The target was a helix-turn-helix transcriptional regulator from Paenibacillus.

Target sequence: MNTEYDEQPVPMTTMDQVIHSFADHYQLTKRESEIMNLMVVYGYSNKELASHCMISEKTVKNHIEKIRNKVGAGSTRKLLSSFIVHQFTAQ

Starting nanobody, numbered sequentially along the chain: EVQLVESGGGLVQAGGSLRLSCAASGSDSDFWFVGWYRQAPGKQRVVVASILDPTRILYSNSVKGRFTISRDNAKNTVYLQMNSLKPEDTAVYYCWLWDGSGNQYWGQGTQVTVSS

Computed backbone of the complex, before any changes:
């Protein structure tokens, strides 16, 4: 049976709304927002990002560095924590 | 494969207390971030509390002073102590973990119902 038990996706919609607010706040480009979304919502590695976006890993690293610079985050962990902090402020 | 097992939900009268637990099993990873979200009927899932590191714990304004998030690293377990419960706290509560590899994990949810 095509059951709707637990088929309702965990609210990616909520995370998607937070991504839009985050991107607006830090003035991320569409490409940067897409990369941020794949990292924070789907947990993509640089290699998976490169494959998904059909770009090199070097280009992925450059995009991530630009995102980190706009956010003021010195590491990926700090970038992700900034996103979590934003969730609380975007309520 | 990481599995999250939530417990401690139930029916409680307004002004009462509950303690939610979330045990992570099957994990070989340290978790960078842990938290609790809730979803009231017909509403979006919203963040309730999160631990980013030992010195950085965040609460939504609606629960500050009433709820306390904590973790026991030895048991790989996250807790949410909920005091002074209100009918507005009625929701499905979800445990959330984020490991050092960038993977997110969600529990199945536990129902909390606060009656007046």
């Amino acid at each position: 049976m095509n059951t709707e038990y637990d088929e309702q996706p965990v609210p990616m919609t909520t995370m998607d709304q937070v991504i839009h607010s985050f991107a607006d706040h830090y003035q991320l480009t569409k490409r940067e927002s897409e990369i941020m979304n794949l990292m924070v919502v789907y947990g993509y590695s640089n290699k998976e990002l490169a494959s998904h976006c059909m770009i090199s890993e070097k280009t992925v690293k450059n995009h991530i560095e630009k995102i980190r610079n706009k956010v003021g985050a010195g590491s990926t962990r700090k970038l992700l924590s900034s996103f979590i902090v934003h969730q609380f402020t975007a309520q | 494969e990481v599995q999250l097992v939530e417990s401690g939900g139930g029916l409680v009268q307004a002004g009462g207390s509950l303690r939610l637990s979330c045990a992570a099993s099957g994990s070989d990873s340290d978790f960078w971030f842990v938290g609790w979200y809730r979803q009231a009927p017909g509403k979006q899932r919203v963040v309730v509390a999160s631990i980013l590191d030992p010195t950085r714990i965040l609460y939504s304004n609606s629960v500050k002073g009433r709820f306390t998030i904590s973790r026991d690293n030895a048991k790989n377990t996250v807790y949410l102590q909920m005091n002074s419960l209100k009918p507005e706290d009625t929701a499905v509560y979800y445990c959330w973990l984020w490991d050092g590899s960038g993977n997110q994990y969600w529990g199945q949810g536990t129902q909390v119902t606060v009656s007046s």

All structures and binding outcomes below were predicted by computation, and none was measured.

## Mutant 1

Combining p.Phe33Leu, p.Ser50Lys and p.Gly102Ser was predicted to diminish binding sharply relative to the starting design, which remained the incumbent. In CDR1, Phe33 had packed against target Arg77, Leu80, Ser81 and Ile84, while Ser50 in CDR2 met target Phe88. No reliable pose emerged, so no individual mutation could be blamed.

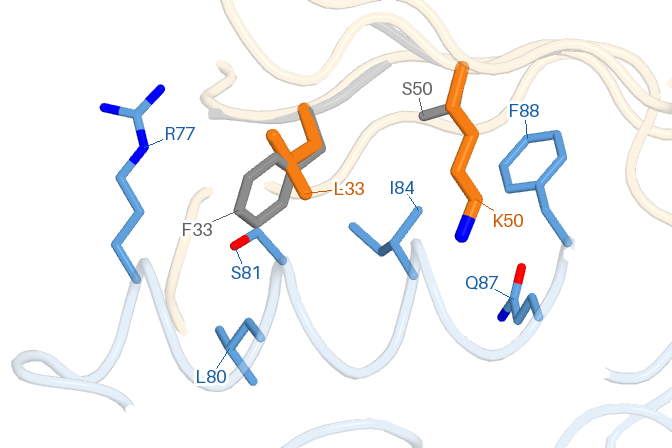
Mutations p.Phe33Leu and p.Ser50Lys overlaid on the earlier pose near target Leu80, Ile84 and Phe88, with old side chains gray, new ones orange and target residues blue. Throughout, dashed lines are the polar contacts of just the one model drawn; the description keeps to bonds found in a majority of the models.

## Mutant 2

The predicted effect of p.Leu58Asp with p.Gln104Glu was strongly negative. Leu58 in CDR2 had covered target Val85 and Phe88, and Gln104 in CDR3 had hydrogen-bonded to the target's Val40 backbone. The new pose was uncertain, but carboxylates plausibly suited these largely nonpolar surroundings poorly.

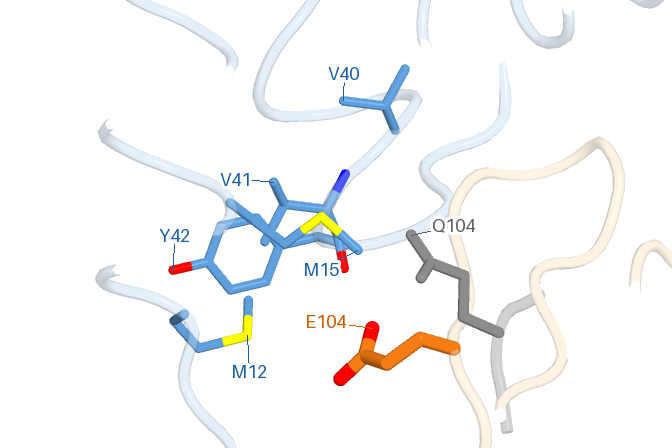
Mutation p.Gln104Glu overlaid on the earlier pose near target Val40, Val41 and Tyr42.

## Mutant 3

With p.Leu52His and p.Tyr59Ile in CDR2, predicted affinity fell steeply. Leu52 had rested on target Ile84, with a backbone hydrogen bond to Arg77, whereas Tyr59 only grazed target Phe88. Placing polar histidine against Ile84 may have been costly, although no dependable pose was available.

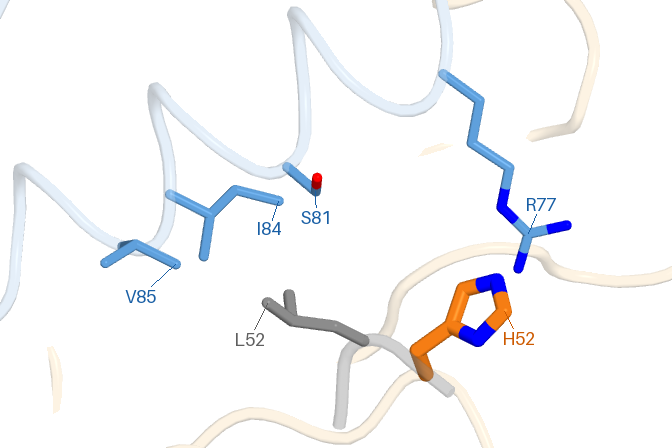
Mutation p.Leu52His overlaid on the earlier pose near target Arg77 and Ile84.

## Mutant 4

The pair p.Thr55Asp and p.Asn103Arg was predicted to boost binding, and this mutant became the incumbent. Neither original residue had a stable target contact, nor did Asp55 in CDR2. Arg103 in CDR3, however, formed a salt bridge with target Glu48 and a hydrogen bond to the Gly43 backbone. Its long, cationic side chain was the likelier contributor, though it was not tested alone.

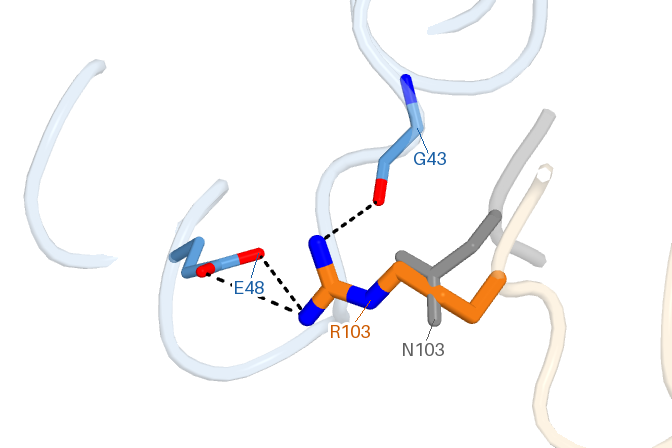
Mutation p.Asn103Arg with target Gly43 and Glu48.

## Mutant 5

On its own, p.Phe33Ile lowered predicted affinity. Isoleucine kept the contact with target Ile84 but gave up Arg77, Leu80 and Ser81, suggesting that it could not span the helix face as the phenyl ring had. Binder Leu52 also lost its hydrogen bond to target Arg77, while Gln104 gained one to the target's Val41 backbone.

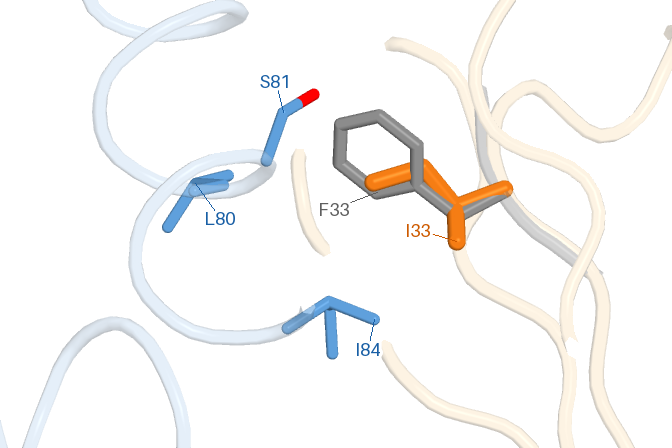
Mutation p.Phe33Ile near target Leu80, Ser81 and Ile84, with the old binder overlaid on the new pose.

## Mutant 6

The single mutation p.Ser50Tyr had a large negative predicted effect. Serine had fitted against target Phe88, whereas the tyrosine mutant could not be placed with confidence. The site probably lacked room for a larger side chain.

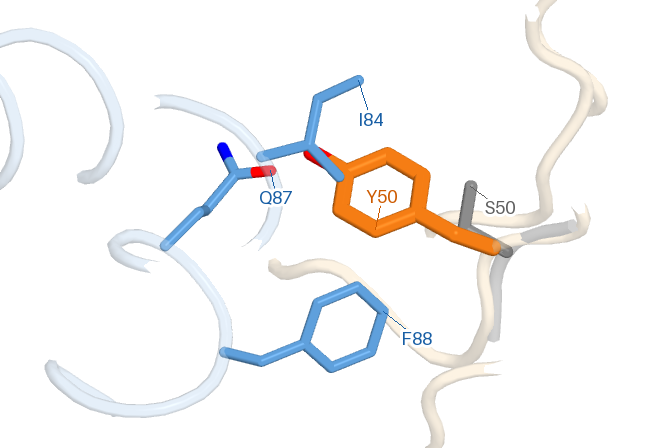
Mutation p.Ser50Tyr overlaid on the earlier pose near target Ile84, Gln87 and Phe88.

## Mutant 7

Together, p.Ser50Asn, p.Arg56Tyr and p.Gln104Trp were predicted to diminish binding greatly. Asn50 reached target Ile84 as well as Phe88, Tyr56 in CDR2 settled on target Val85, and Trp104 added packing on target Val40 and Ile84. However, the pose shifted, and framework residues Tyr37 and Val47 lost contacts with target Met15, Gln87 and Gln91. The added bulk may have displaced the binder.

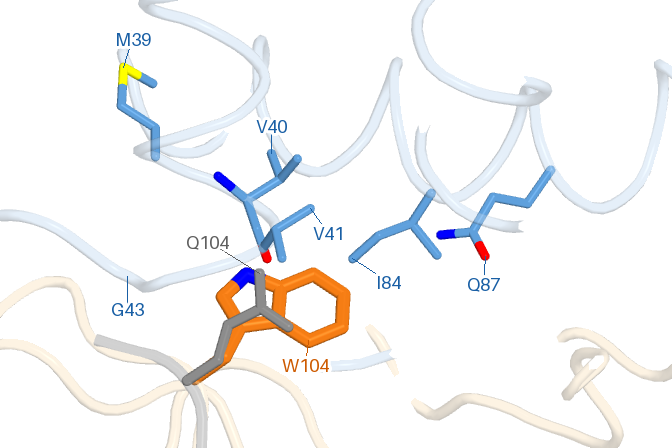
Mutation p.Gln104Trp near target Val40 and Ile84, with the old binder overlaid on the new pose.

## Mutant 8

Predicted affinity rose with p.Gln104Lys, which was carried forward. Like glutamine, lysine hydrogen-bonded to the target's Val40 backbone, and a charged amine may have suited that carbonyl better. Binder Trp98 gained target Gly43 but lost Ile84, and binder Tyr37 and Leu52 also lost contacts, so the contacts alone did not explain the improvement.

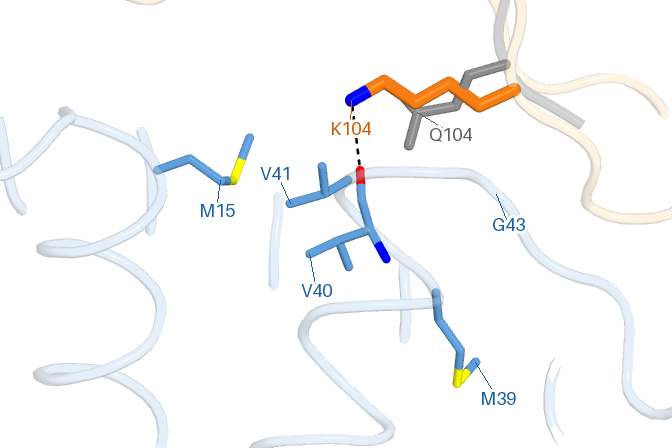
Mutation p.Gln104Lys near target Val40, Val41 and Gly43.

## Mutant 9

For p.Ser29Leu, p.Gly100Asp and p.Gly102Pro, the predicted effect was positive, and all three joined the incumbent. Positions 29 (CDR1) and 100 (CDR3) had no lasting target contact before or after. Where Gly102 had only brushed target Gly43, proline packed against target Thr76 and Leu80. Binder Trp98 returned to target Ile84, although Trp32 left Leu80. Proline may have supplied both nonpolar surface and a stiffer CDR3, but its contribution was not isolated.

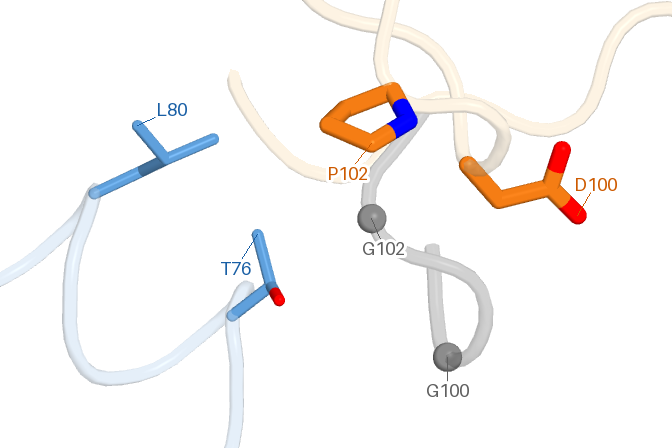
Mutations p.Gly102Pro and p.Gly100Asp with target Thr76 and Leu80.

## Mutant 10

Introducing p.Leu52Tyr, p.Tyr59Arg and p.Arg103Tyr caused a steep fall in predicted affinity. No trustworthy pose was obtained. Tyrosine could not reproduce the salt bridge from Arg103 to target Glu48, and it may have been too large to replace Leu52 against target Ile84.

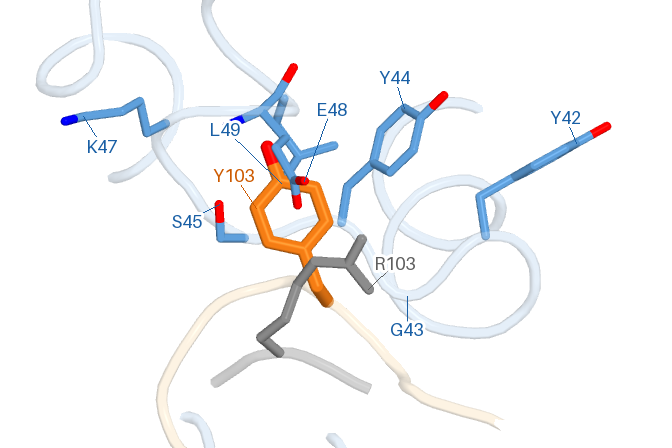
Mutation p.Arg103Tyr overlaid on the earlier pose near target Gly43, Tyr44 and Glu48.

## Mutant 11

In CDR2, p.Asp53Trp was predicted to diminish binding. Aspartate had formed a salt bridge with target Arg77, whereas tryptophan merely lay against it. Binder Trp32 gained target Thr76 and Leu80 as Pro102 lost Thr76. The new packing apparently did not compensate for the missing charge pair.

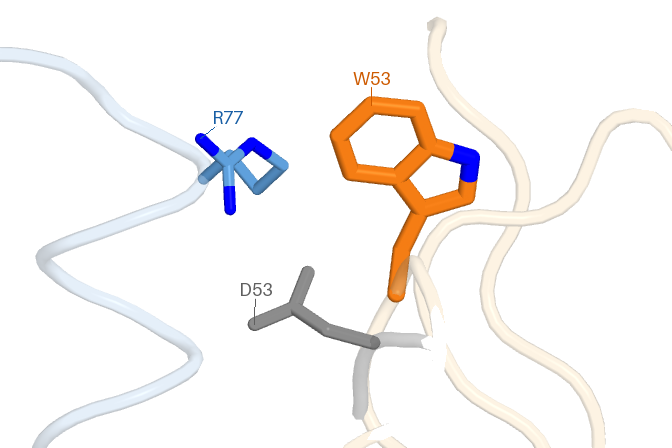
Mutation p.Asp53Trp with target Arg77.

## Mutant 12

The predicted effect of p.Phe31Tyr in CDR1 was essentially neutral, and the incumbent was retained. Neither ring engaged the target consistently, so the added hydroxyl presumably found no partner there.

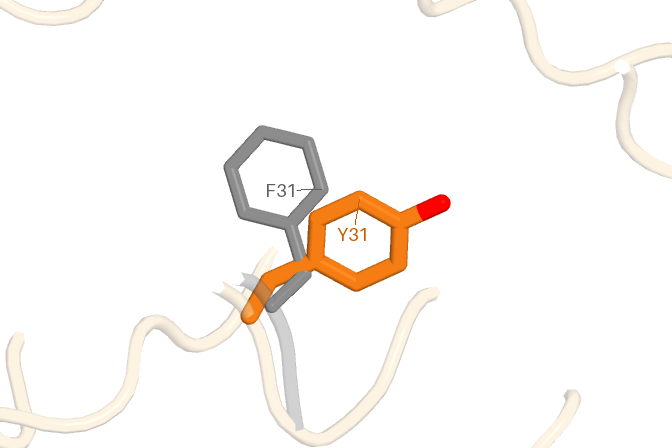
Mutation p.Phe31Tyr, with no target residue close enough to draw.

## Mutant 13

After p.Arg56Leu, predicted affinity was about the same, and the mutation was not kept. Arginine had only skimmed target Val85, and leucine made no persistent contact, suggesting that arginine contributed little at this peripheral position.

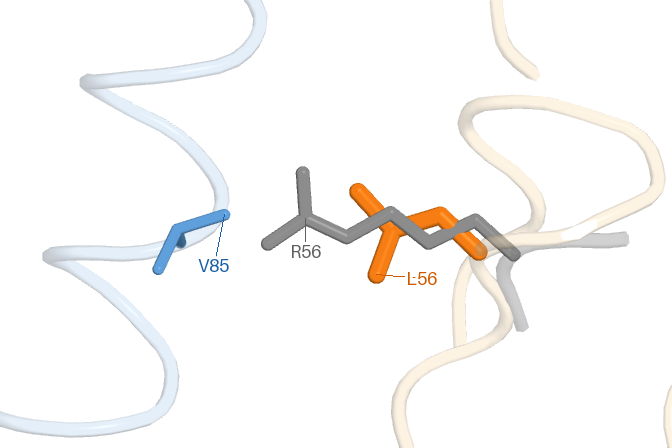
Mutation p.Arg56Leu near target Val85.

## Mutant 14

The CDR3 mutations p.Pro102Gly and p.Lys104Gly had a strongly negative predicted effect. Packing on target Thr76 and Leu80 from position 102 all but vanished, and position 104 lost its hydrogen bonds to target Val40 and Gly43. The pose shifted, with binder Trp98 leaving target Ile84 and Arg103 leaving Gly43. The glycines probably loosened the loop as well as removing contacts.

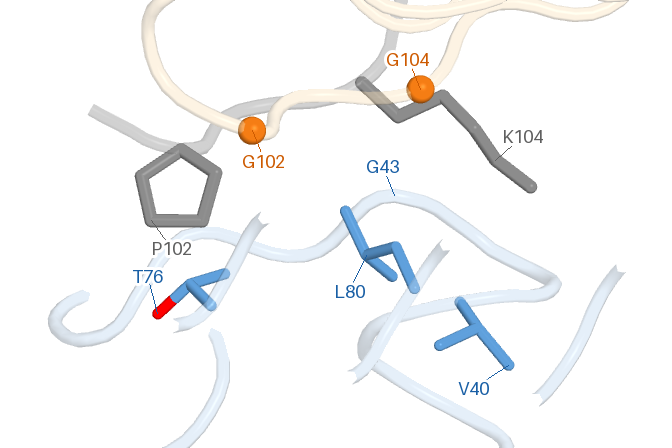
Mutations p.Pro102Gly and p.Lys104Gly with target Val40, Gly43, Thr76 and Leu80.

## Mutant 15

Predicted affinity fell sharply with p.Phe33Trp and p.Tyr59Phe. The binding pose was unresolved. An indole may have overfilled the space that Phe33 occupied beside target Leu80 and Ile84, although removing the Tyr59 hydroxyl could also have mattered.

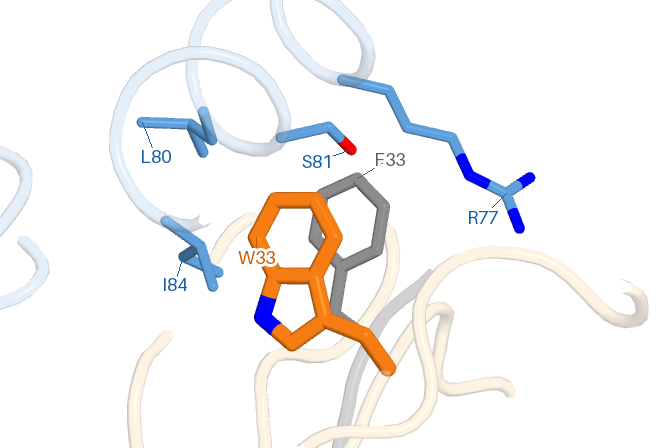
Mutation p.Phe33Trp with target Arg77, Leu80, Ser81 and Ile84.

## Mutant 16

Pairing p.Arg56Tyr with p.Tyr59Trp was predicted to diminish binding severely. No credible pose resulted, and the original residues' marginal contacts with target Val85 and Phe88 did not explain so large a loss. Tyr59 may have helped support CDR2, but it was never mutated alone.

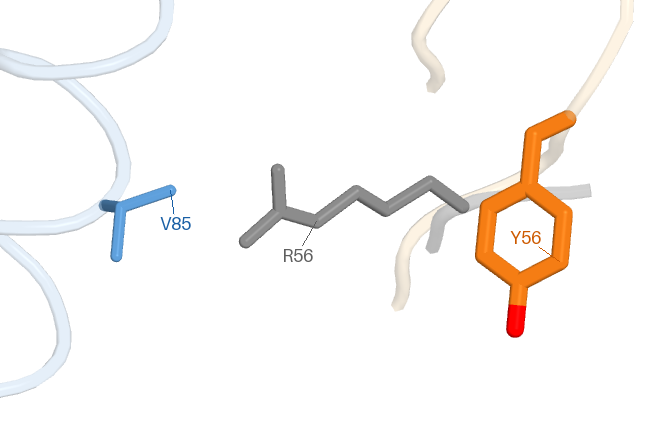
Mutation p.Arg56Tyr overlaid on the earlier pose near target Val85.

## Mutant 17

The predicted effect was negative for p.Leu58Ile with p.Pro102Thr. Ile58 kept target Phe88 but lost Val85. Thr102 kept target Leu80 and exchanged Thr76 packing for a hydrogen bond to the Tyr44 backbone, while binder Arg103 lost its hold on target Gly43 and Tyr44. The new bond apparently did not offset these losses.

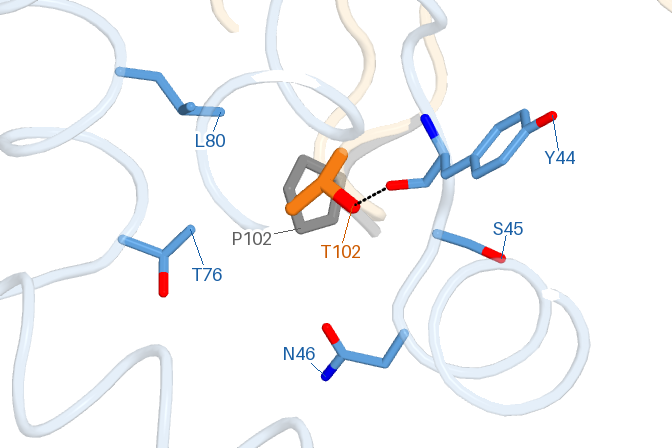
Mutation p.Pro102Thr near target Tyr44, Thr76 and Leu80.

## Mutant 18

A large fall in predicted affinity followed p.Trp32Glu, p.Leu52His and p.Lys104Ser. Glu32 in CDR1 added a salt bridge to target Arg77, His52 hydrogen-bonded to target Ser81, and Ser104 bonded to the target backbone at Val40, Val41 and Gly43. Meanwhile, binder Arg103 lost contacts with target Gly43, Tyr44 and Ser45. Polar contacts must repay the cost of shedding water, and these may not have made up for the lost packing.

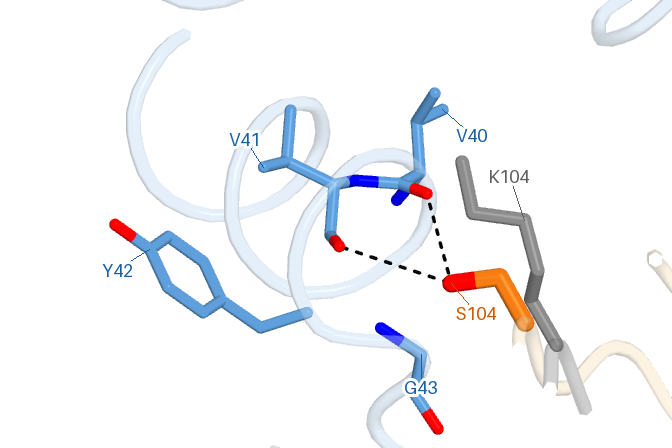
Mutation p.Lys104Ser with target Val40, Val41 and Gly43.

## Mutant 19

The combination of p.Trp32Gly, p.Leu52Gly and p.Arg103Glu was predicted to diminish binding drastically. The mutant had no convincing pose. The glycines removed side chains that had covered target Arg77 and Ile84, and Glu103 would be expected to repel target Glu48.

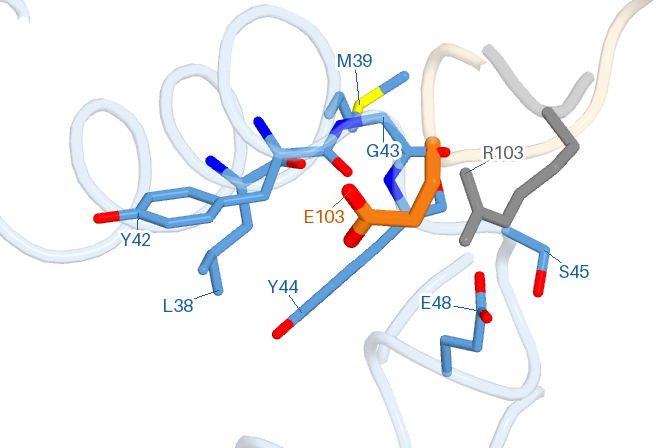
Mutation p.Arg103Glu overlaid on the earlier pose near target Gly43 and Glu48.

## Final design and target preferences

Mutant 9 was the best design overall, carrying p.Ser29Leu, p.Thr55Asp, p.Gly100Asp, p.Gly102Pro, p.Asn103Arg and p.Gln104Lys. Its interface was modelled with confidence, and its predicted affinity was far above that of the starting nanobody.

Final sequence: EVQLVESGGGLVQAGGSLRLSCAASGSDLDFWFVGWYRQAPGKQRVVVASILDPDRILYSNSVKGRFTISRDNAKNTVYLQMNSLKPEDTAVYYCWLWDDSPRKYWGQGTQVTVSS

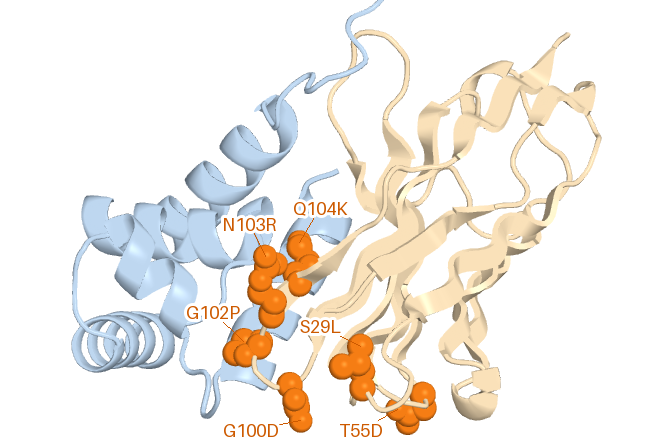
The final complex, with the target pale blue, the binder pale orange and side chains that differ from the start as orange spheres.

The predictions favored close-fitting nonpolar side chains over the target helix bearing Leu80, Ile84, Val85 and Phe88: phenylalanine at binder position 33 and leucine at 52 and 58, beside a small serine at 50. Binder Val47, Trp96 and Trp98 also covered this helix but were never varied.

Around that core, they favored complementary charges, with binder Asp53 facing target Arg77 and Arg103 facing target Glu48. In CDR3, the preferred design placed Pro102 against target Thr76 and Leu80, and Lys104 at the target's Val40 and Gly43 backbone.

The predictions argued against enlarging binder position 50, reshaping 33 or removing the charge at 53. On evidence from combined mutations only, they also disfavored glycines at 102 and 104, acids at 58, 103 or 104, and replacing Leu52 or Tyr59. Additional contacts were not enough when existing ones were displaced.